# Mutations in an antibody Fv against a C-type lysozyme inhibitor domain-containing protein

The target is a C-type lysozyme inhibitor domain-containing protein from Salipiger sp. IMCC34102.

Target sequence: MRFSLIVAVTTAFGTAVSADPSFLLDLDARDVTVSTVDYACGEDERIAVEYVNFDTNMLALMPVDGVPRVFVNVLSGSGARYVSGPYEWWSKGDGATLTDLTKDEAAVECTAVDR

Starting heavy (HC) and light (LC) chains, each numbered sequentially: VH: EVQLQESGPSLVKPSQTLSLTCSVTGDTKKSASYSWIRKFPGNKLEYMGYIKKDGYTAYHPSLKSRISITRDTSKNQYYLQLNSVTTEDTATYYCASRLNMVWGAGTTVTVSS VL: DIVLTQSPATLSVTPGDSVSLSCRASQSVFTNLHWYQQKSHESPRLLIKYATERLSGIPSRFSGSGSGTDFTLSINSVETEDFGMYFCQQLYLYPDTFGGGTKLEIK

This is the structural model for those sequences.
């Protein structure tokens, strides 16, 4: 399973390849569920969110400001709540919100499209 | 709906700074981000960067060391500054409303000694 | 960066012909793809947003289809005002990128 060797360009600082993480997940060998939901968010923006589930892991993959991010599911009293750094993605039914938890701003409201 | 118009010099010497203004009129009350895009001779388009309503900017990685996008919200104007230009910066420069994808008329800038 | 490959580079047609222009992305952009028309000495004009949504005022002979990596702009019964350049743009991942364009010209 371990062929995920990250080869770093060696500088003047020493030995060649930097160490790989000691914990690797081979998604090809697991029962992975992927579903994609296209959301209309705010004013005339679209966010495509990939929900990736395997074993006990529940992830939401999406761009924020064009930068790809991995959101990890966390406990929620209602709907599904995912976090990535300062951001929270919360979904329930066809509705969802994206919030920057470091800012005192309204969440971006999203609605699923393409059913 | 909005209208956009670029203004600035049509000729800039190498190593100088290119400065352009985008003037925005019409229905500007909607939340908006504005972009700068250029078209090189030969019809290649390059997205240079944008500025959001909250002041956040993002720049094309190849330009990040010499580009600045700013705004004056009281004048509804958006500015492009590109430092240390070379003849490879010769292009038609457009501003655009990213949310509505409305483009200005464009302004052609030649970089030549 | 996501590379957009447009084909063919040039399409020579007679008015009344129906044509399809292709845009292929190097990775999925889902539906985050726009189509533009640019005539000589004019600014680009947005025709289709988000792969399939024709803008108000764009003639119904223009339509967009596709998702993921393969996109098509169709023009049913080309008119003389349709000749010019056509570009696709992805806006899924930064930096936004454009295709190299397809020139639609009179045969």
């Amino acid at each position: 399973m371990r062929f995920s060797l990250i080869v770093a360009v060696t500088t003047a600082f020493g030995t060649a390849v930097s160490a790989d993480p000691s914990f690797l997940l081979d998604l090809d060998a697991r029962d992975v569920t992927v579903s994609t939901v296209d959301y209309a968010c705010g004013e005339d923006e679209r966010i495509a969110v990939e929900y990736v589930n395997f074993d006990t892991n529940m992830l939401a993959l999406m761009p924020v400001d064009g930068v790809p991010r991995v959101f990890v599911n966390v406990l929620s009293g209602s709907g599904a709540r995912y976090v990535s750094g300062p951001y929270e993605w919360w979904s329930k039914g066809d509705g969802a919100t994206l919030t920057d938890l470091t800012k005192d701003e309204a969440a971006v409201e999203c609605t699923a499209v393409d059913r | 709906e909005v209208q956009l118009q670029e203004s600035g010099p049509s000729l800039v010497k190498p190593s100088q700074t290119l400065s352009l203004t985008c003037s925005v009129t019409g229905d500007t009350k909607k939340s908006a981000s504005y972009s700068w895009i250029r078209k090189f001779p030969g019809n290649k388009l390059e997205y240079m960067g944008y500025i959001k309503k909250d002041g956040y900017t993002a720049y094309h990685p190849s330009l990040k060391s010499r580009i600045s996008i700013t705004r004056d919200t009281s004048k509804n104007q958006y500015y492009l500054q590109l430092n240390s230009v070379t003849t490879e910066d010769t292009a038609t420069y457009y501003c655009a409303s990213r949310l509505n994808m409305v483009w200005g008329a464009g302004t052609t800038v030649t970089v030549s000694s | 960066d996501i590379v957009l490959t447009q084909s063919p580079a040039t399409l020579s047609v007679t008015p009344g012909d129906s044509v399809s222009l292709s845009c292929r992305a190097s990775q999925s952009v889902f539906t985050n793809l726009h189509w533009y028309q640019q005539k000589s000495h004019e600014s680009p004009r947005l025709l289709i947003k988000y792969a399939t949504e024709r803008l108000s005022g764009i003639p119904s002979r223009f339509s967009g289809s596709g998702s993921g990596t393969d996109f098509t702009l169709s023009i049913n019964s080309v008119e003389t005002e349709d000749f010019g350049m056509y570009f696709c743009q992805q806006l899924y991942l930064y930096p936004d990128t454009f295709g190299g364009g397809t020139k639609l010209e009179i045969k």

All structures and binding changes described here are computational predictions rather than measurements.

## Tyrosines of the CDR2 loops and LC CDR3

The first mutant combines LC Y50I and LC L93N. In CDR2, LC Y50 hydrogen-bonds to the backbone of target D44 and lies against target E45 and R46; in CDR3, LC L93 rests on target P68. Relative to the parent, here the starting design, this mutant is predicted to bind far worse. It has no reliable placement on the target. Isoleucine cannot form the side-chain hydrogen bond and asparagine offers proline less nonpolar surface, so either mutation could be responsible.

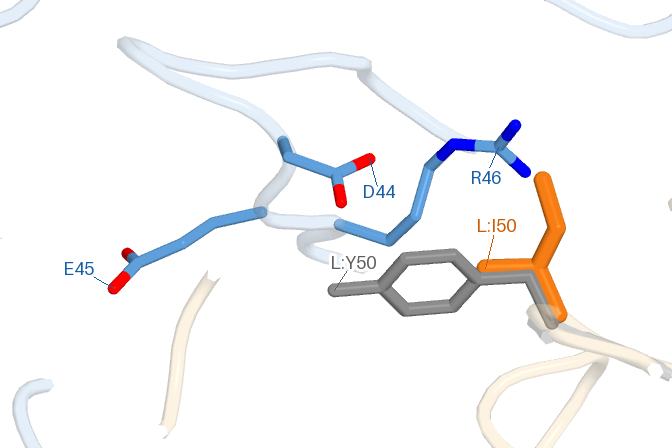
LC Y50I is overlaid on the parent's pose, with the old side chain in gray, the new one in orange and target D44, E45 and R46 in blue. Each close-up shows one of several predicted models, with close polar atoms joined by dashes; the text goes by what most predictions agree on, which may be fewer bonds.

HC Y50R and LC Y92L replace a CDR2 tyrosine that grazes target D65 and a CDR3 tyrosine that sits against target P63. The pair is predicted to give a much poorer binder. Its binding mode is uncertain, leaving no evidence that arginine pairs with the aspartate. Aromatic rings stack well on proline, so losing LC Y92 may matter, but this mutant cannot separate the two effects.

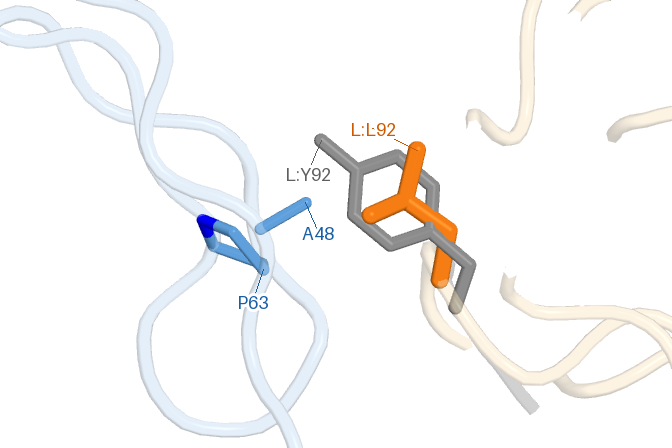
LC Y92L is shown with target A48 and P63.

LC Y92F alone removes just the hydroxyl from the ring that meets target P63. The predicted change in binding is a large decrease, and no dependable complex emerges. Ring packing alone does not explain this, which suggests that the hydroxyl has a polar role of its own.

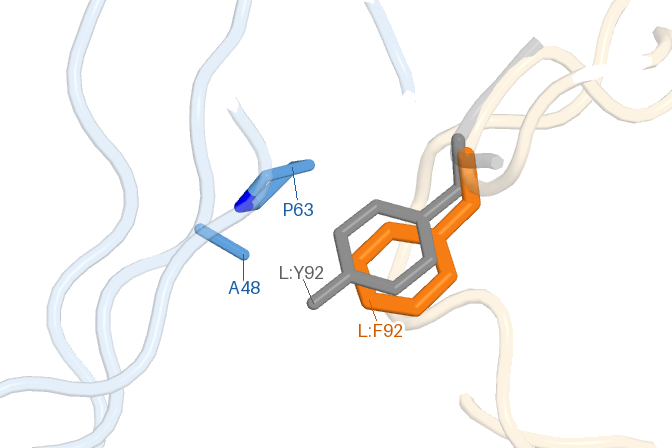
LC Y92F is overlaid on the parent's pose beside target A48 and P63.

## The CDR1 loops and LC positions 92 to 94

HC S31T is paired with LC Y94L. HC S31, in CDR1, has no persistent target contact, while LC Y94 lies against target G66 and forms a backbone-to-backbone hydrogen bond with it. Predicted affinity stays about level with the parent's, and the parent is retained. HC T31 only brushes target E43, and LC L94 keeps both interactions with the glycine. A main-chain bond needs no particular side chain, which plausibly explains the tolerance.

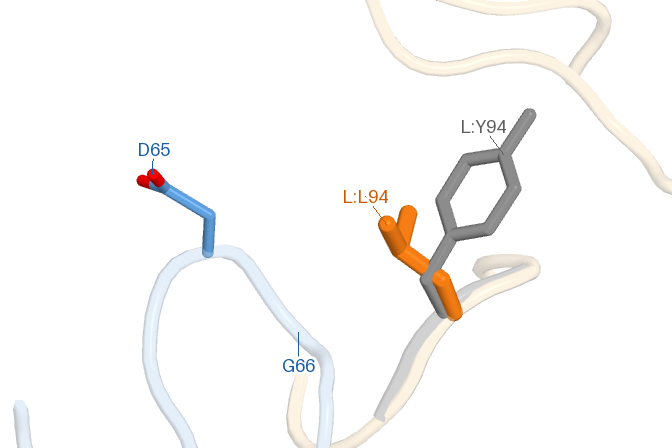
LC Y94L is shown with target D65 and G66.

LC N32P and LC L93A alter a CDR1 asparagine at the fringe of target R46 and the leucine covering target P68. Compared with the parent, this mutant is expected to bind much more weakly. The model cannot place it with confidence. Proline removes a backbone NH and may distort CDR1, while alanine leaves less surface for target P68; their contributions are unresolved.

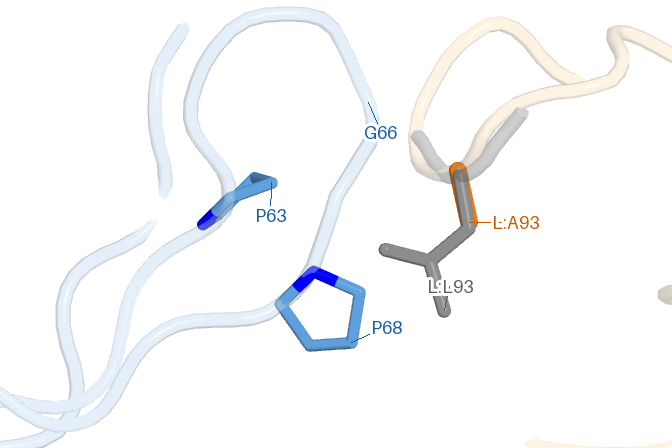
LC L93A is overlaid on the parent's pose near target P63, G66 and P68.

HC S31D puts a negative charge where the serine makes no lasting contact. It is predicted to be a neutral change and is not carried forward. The aspartate lies close to the like-charged target E43, apparently without much penalty, perhaps because this edge of the interface is open to solvent.

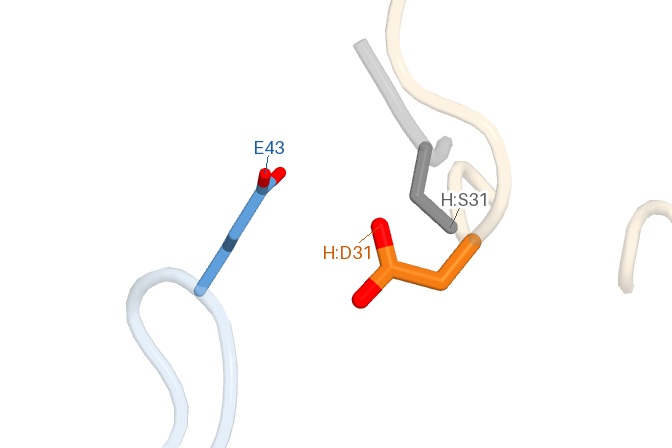
HC S31D is shown with target E43.

HC Y50L and LC N32Y change two residues with only glancing contacts, to target D65 and R46 respectively. Predicted binding falls sharply, and the complex is poorly defined. Such light contacts do not account for the loss. Tyrosine may be too bulky at LC 32, or the HC ring may support neighboring loops.

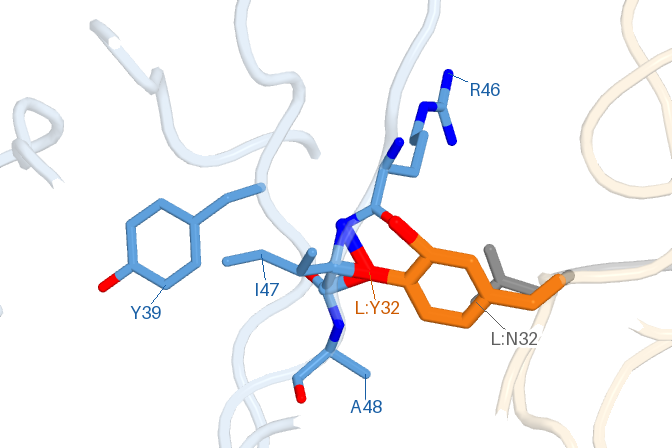
LC N32Y is shown with target Y39, R46, I47 and A48.

LC Y92K and LC L93E introduce opposite charges at the residues that rest on target P63 and P68. Modelled affinity is greatly diminished versus the parent. No trustworthy pose is obtained. Charged groups are costly to bury and find no counter-charge on proline, a likely problem for either mutation.

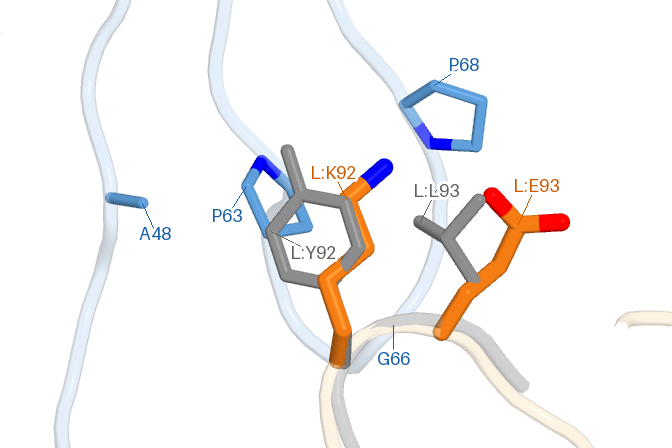
LC Y92K and LC L93E are overlaid on the parent's pose with target A48, P63, G66 and P68.

LC Y92L, now on its own, replaces the ring against target P63 with a branched aliphatic group. Relative to the parent, it is predicted to bind far worse, again without a settled orientation. This mutation is therefore sufficient for a loss like that seen alongside HC Y50R. Taken with LC Y92F, it suggests that hydrophobicity alone does not satisfy this position.

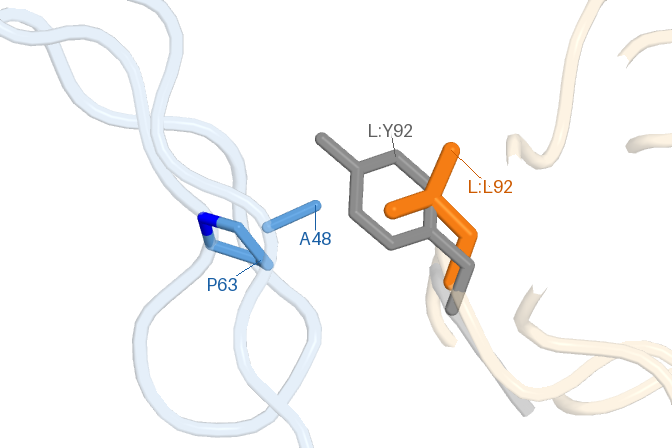
LC Y92L is overlaid on the parent's pose next to target A48 and P63.

LC T31S and LC L93D modify the CDR1 threonine that hydrogen-bonds to target D38 and the leucine on target P68. The result is expected to be a much weaker binder, and its contacts cannot be assigned reliably. Serine keeps a hydroxyl, whereas aspartate brings charge to a nonpolar contact near an already acidic surface. LC L93D is thus the likelier cause, although it is not tested alone.

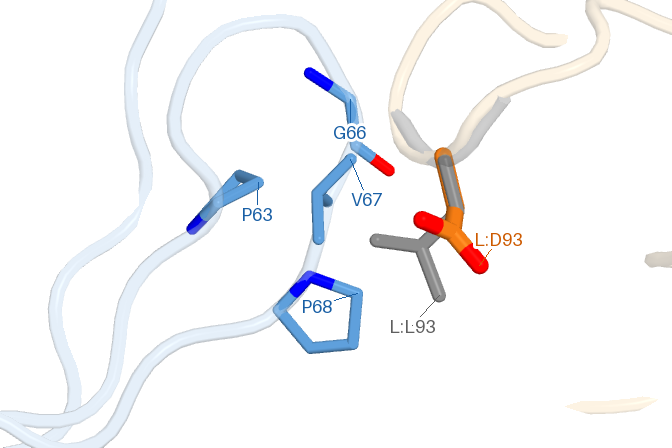
LC L93D is overlaid on the parent's pose with target P63, G66, V67 and P68.

## LC CDR1 and the surrounding contacts

LC T31Y places a large aromatic residue at the position that hydrogen-bonds to target D38. Predicted binding increases, and this mutant becomes the parent. The bond to target D38 gives way to packing against target R115, the last residue of the target sequence. That arginine also gains a hydrogen bond from LC T52 and a salt bridge with LC E53. Tyrosine offers a flat face suited to arginine and may hold it within reach of CDR2, more than repaying the lost bond.

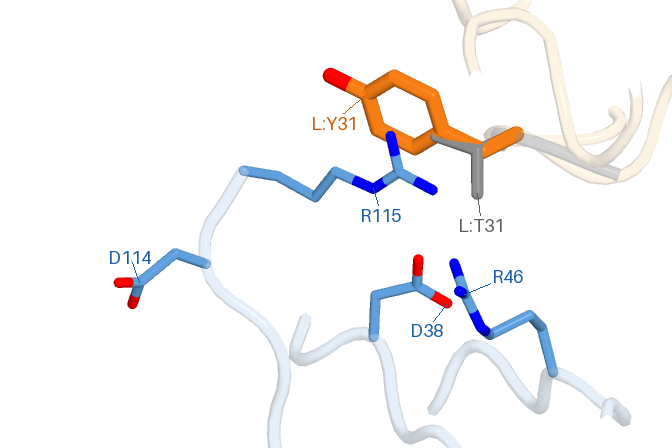
LC T31Y is shown with target D38, R46, D114 and R115.

LC F30W and LC K49S are made in this new parent. LC F30, in CDR1, lies across target T36, A48 and E50 on the β-strands, and the framework residue LC K49 forms a salt bridge with target D44. Affinity is predicted to drop far below the parent's, and no convincing arrangement is found. Tryptophan may crowd the strands and serine cannot preserve the ion pair, but neither effect is isolated.

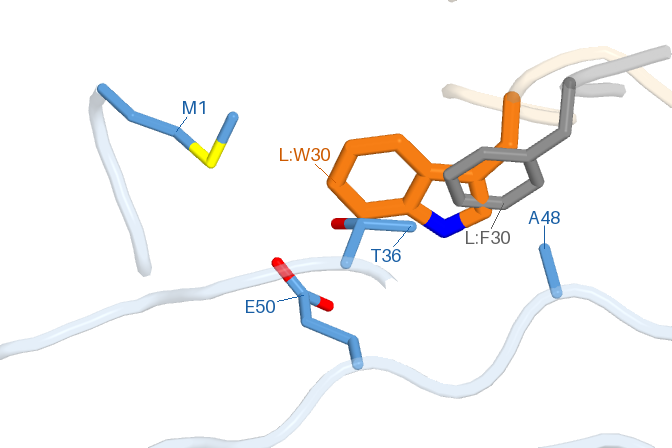
LC F30W is shown with target M1, T36, A48 and E50.

LC Y94A trims the CDR3 residue that touches target G66 and bonds to its backbone. This mutant is predicted to bind better than the parent and replaces it. Alanine keeps both the hydrogen bond and the packing, and HC L99 in CDR3 gains a contact with target D44. As with leucine earlier, the ring appears dispensable. The still smaller alanine may let the Fv settle more favorably, although the local contacts do not establish why.

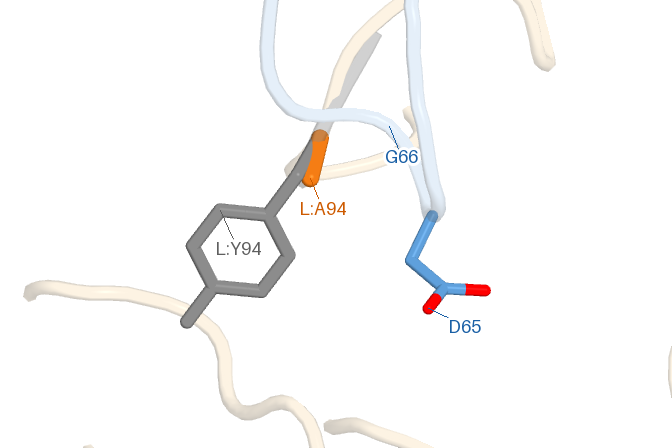
LC Y94A is shown with target D65 and G66.

LC Y50R replaces the tyrosine that, in the current parent, bonds to the backbone of target D44 and leans on target R46. It is expected to be a far poorer binder, and its position on the target is unresolved. Despite the acidic residues nearby, the new charge would sit beside target R46 and could be repelled. Both this mutation and LC Y50I also remove the ring and its hydroxyl, which may be their shared defect.

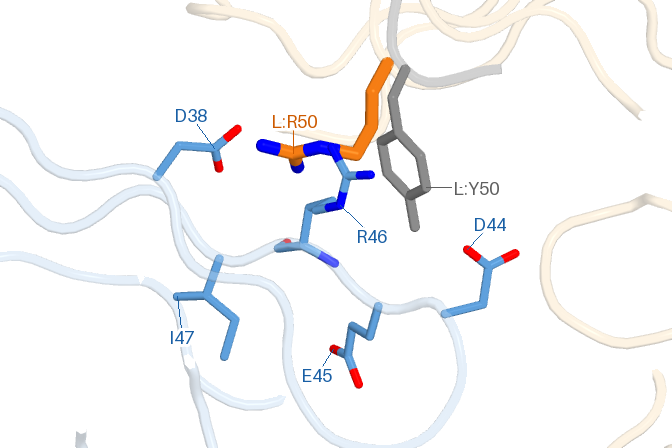
LC Y50R is overlaid on the parent's pose with target D38, D44, E45, R46 and I47.

LC Y31K exchanges the ring resting on target R115 for a flexible cation. The computed change is a decrease in binding, so the tyrosine stays. Lysine loses the arginine contact and makes only marginal contact with target D38. This supports the inference that an aromatic face is worth more here than a potential partner for the aspartate.

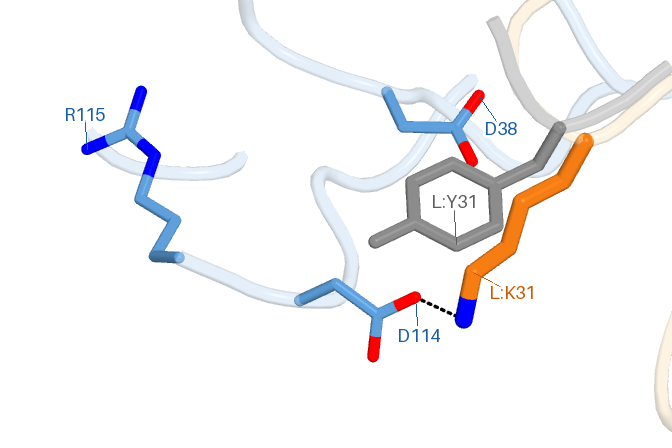
LC Y31K is shown with target D38, D114 and R115.

HC A58I is combined with LC F30H. HC A58, in CDR2, has no regular target contact, whereas LC F30 covers target T36, A48 and E50. Predicted affinity improves over the parent, and both mutations are kept. LC H30 gives up target T36 but still meets target A48 and E50, now hydrogen-bonding to the glutamate; HC I58 remains out of steady contact. Elsewhere, LC N32 bonds to the backbone of target R46, LC Y92 gains packing with target A48, and HC K52 settles against target D65 as HC Y56 leaves it. A compact ring that donates a hydrogen bond plausibly suits this site, but an indirect contribution from HC I58 cannot be excluded.

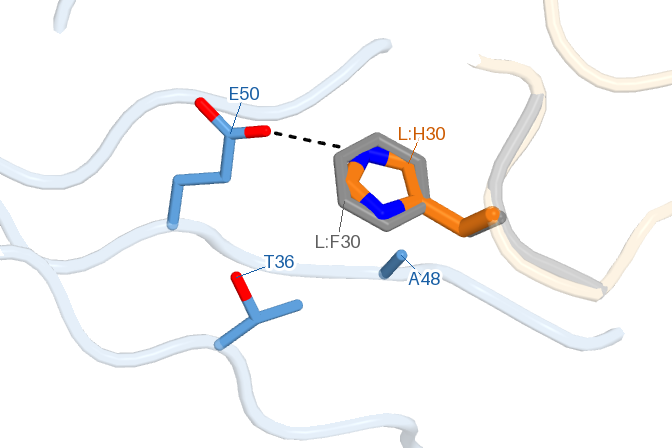
LC F30H is shown with target T36, A48 and E50.

## The assembled interface

The best design carries HC A58I with LC F30H, T31Y and Y94A. It is predicted to bind far better than the starting design, with moderate confidence in the modelled interface.

Final sequences: VH: EVQLQESGPSLVKPSQTLSLTCSVTGDTKKSASYSWIRKFPGNKLEYMGYIKKDGYTIYHPSLKSRISITRDTSKNQYYLQLNSVTTEDTATYYCASRLNMVWGAGTTVTVSS VL: DIVLTQSPATLSVTPGDSVSLSCRASQSVHYNLHWYQQKSHESPRLLIKYATERLSGIPSRFSGSGSGTDFTLSINSVETEDFGMYFCQQLYLAPDTFGGGTKLEIK

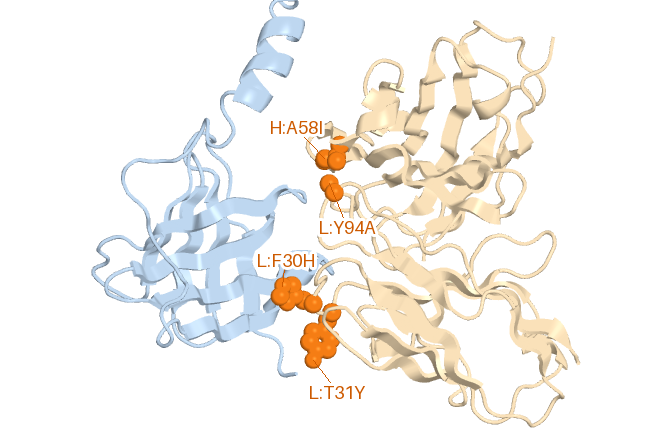
The final complex is shown with the target in pale blue, the binder in pale orange and the side chains that differ from the start as orange spheres.

The predictions favor an interface carried mainly by the LC, with tyrosine at three positions. LC Y31 lies against target R115, and LC Y50 meets target R46 and the backbone of target D44. LC Y92 contacts target P63 and A48 and, in the final model, hydrogen-bonds to the A48 backbone, which may explain why phenylalanine is no substitute. A small side chain is favored at LC 94, where the main chain bonds to target G66. Histidine at LC 30, evaluated only with HC I58, provides a partner for target E50.

Around these positions, the final model retains salt bridges from LC K49 to target D44, LC E53 to target R46 and R115, and HC K52 to target D65. LC L93 on target P68 and LC N32 at the target R46 backbone are best left in place, although both are mutated only in pairs. HC 31 appears tolerant. The predictions argue against replacing LC Y50 or Y92, against positive charge at LC 31 or 50 despite the acidic surface, and, less directly, against polar or shortened side chains at LC 93.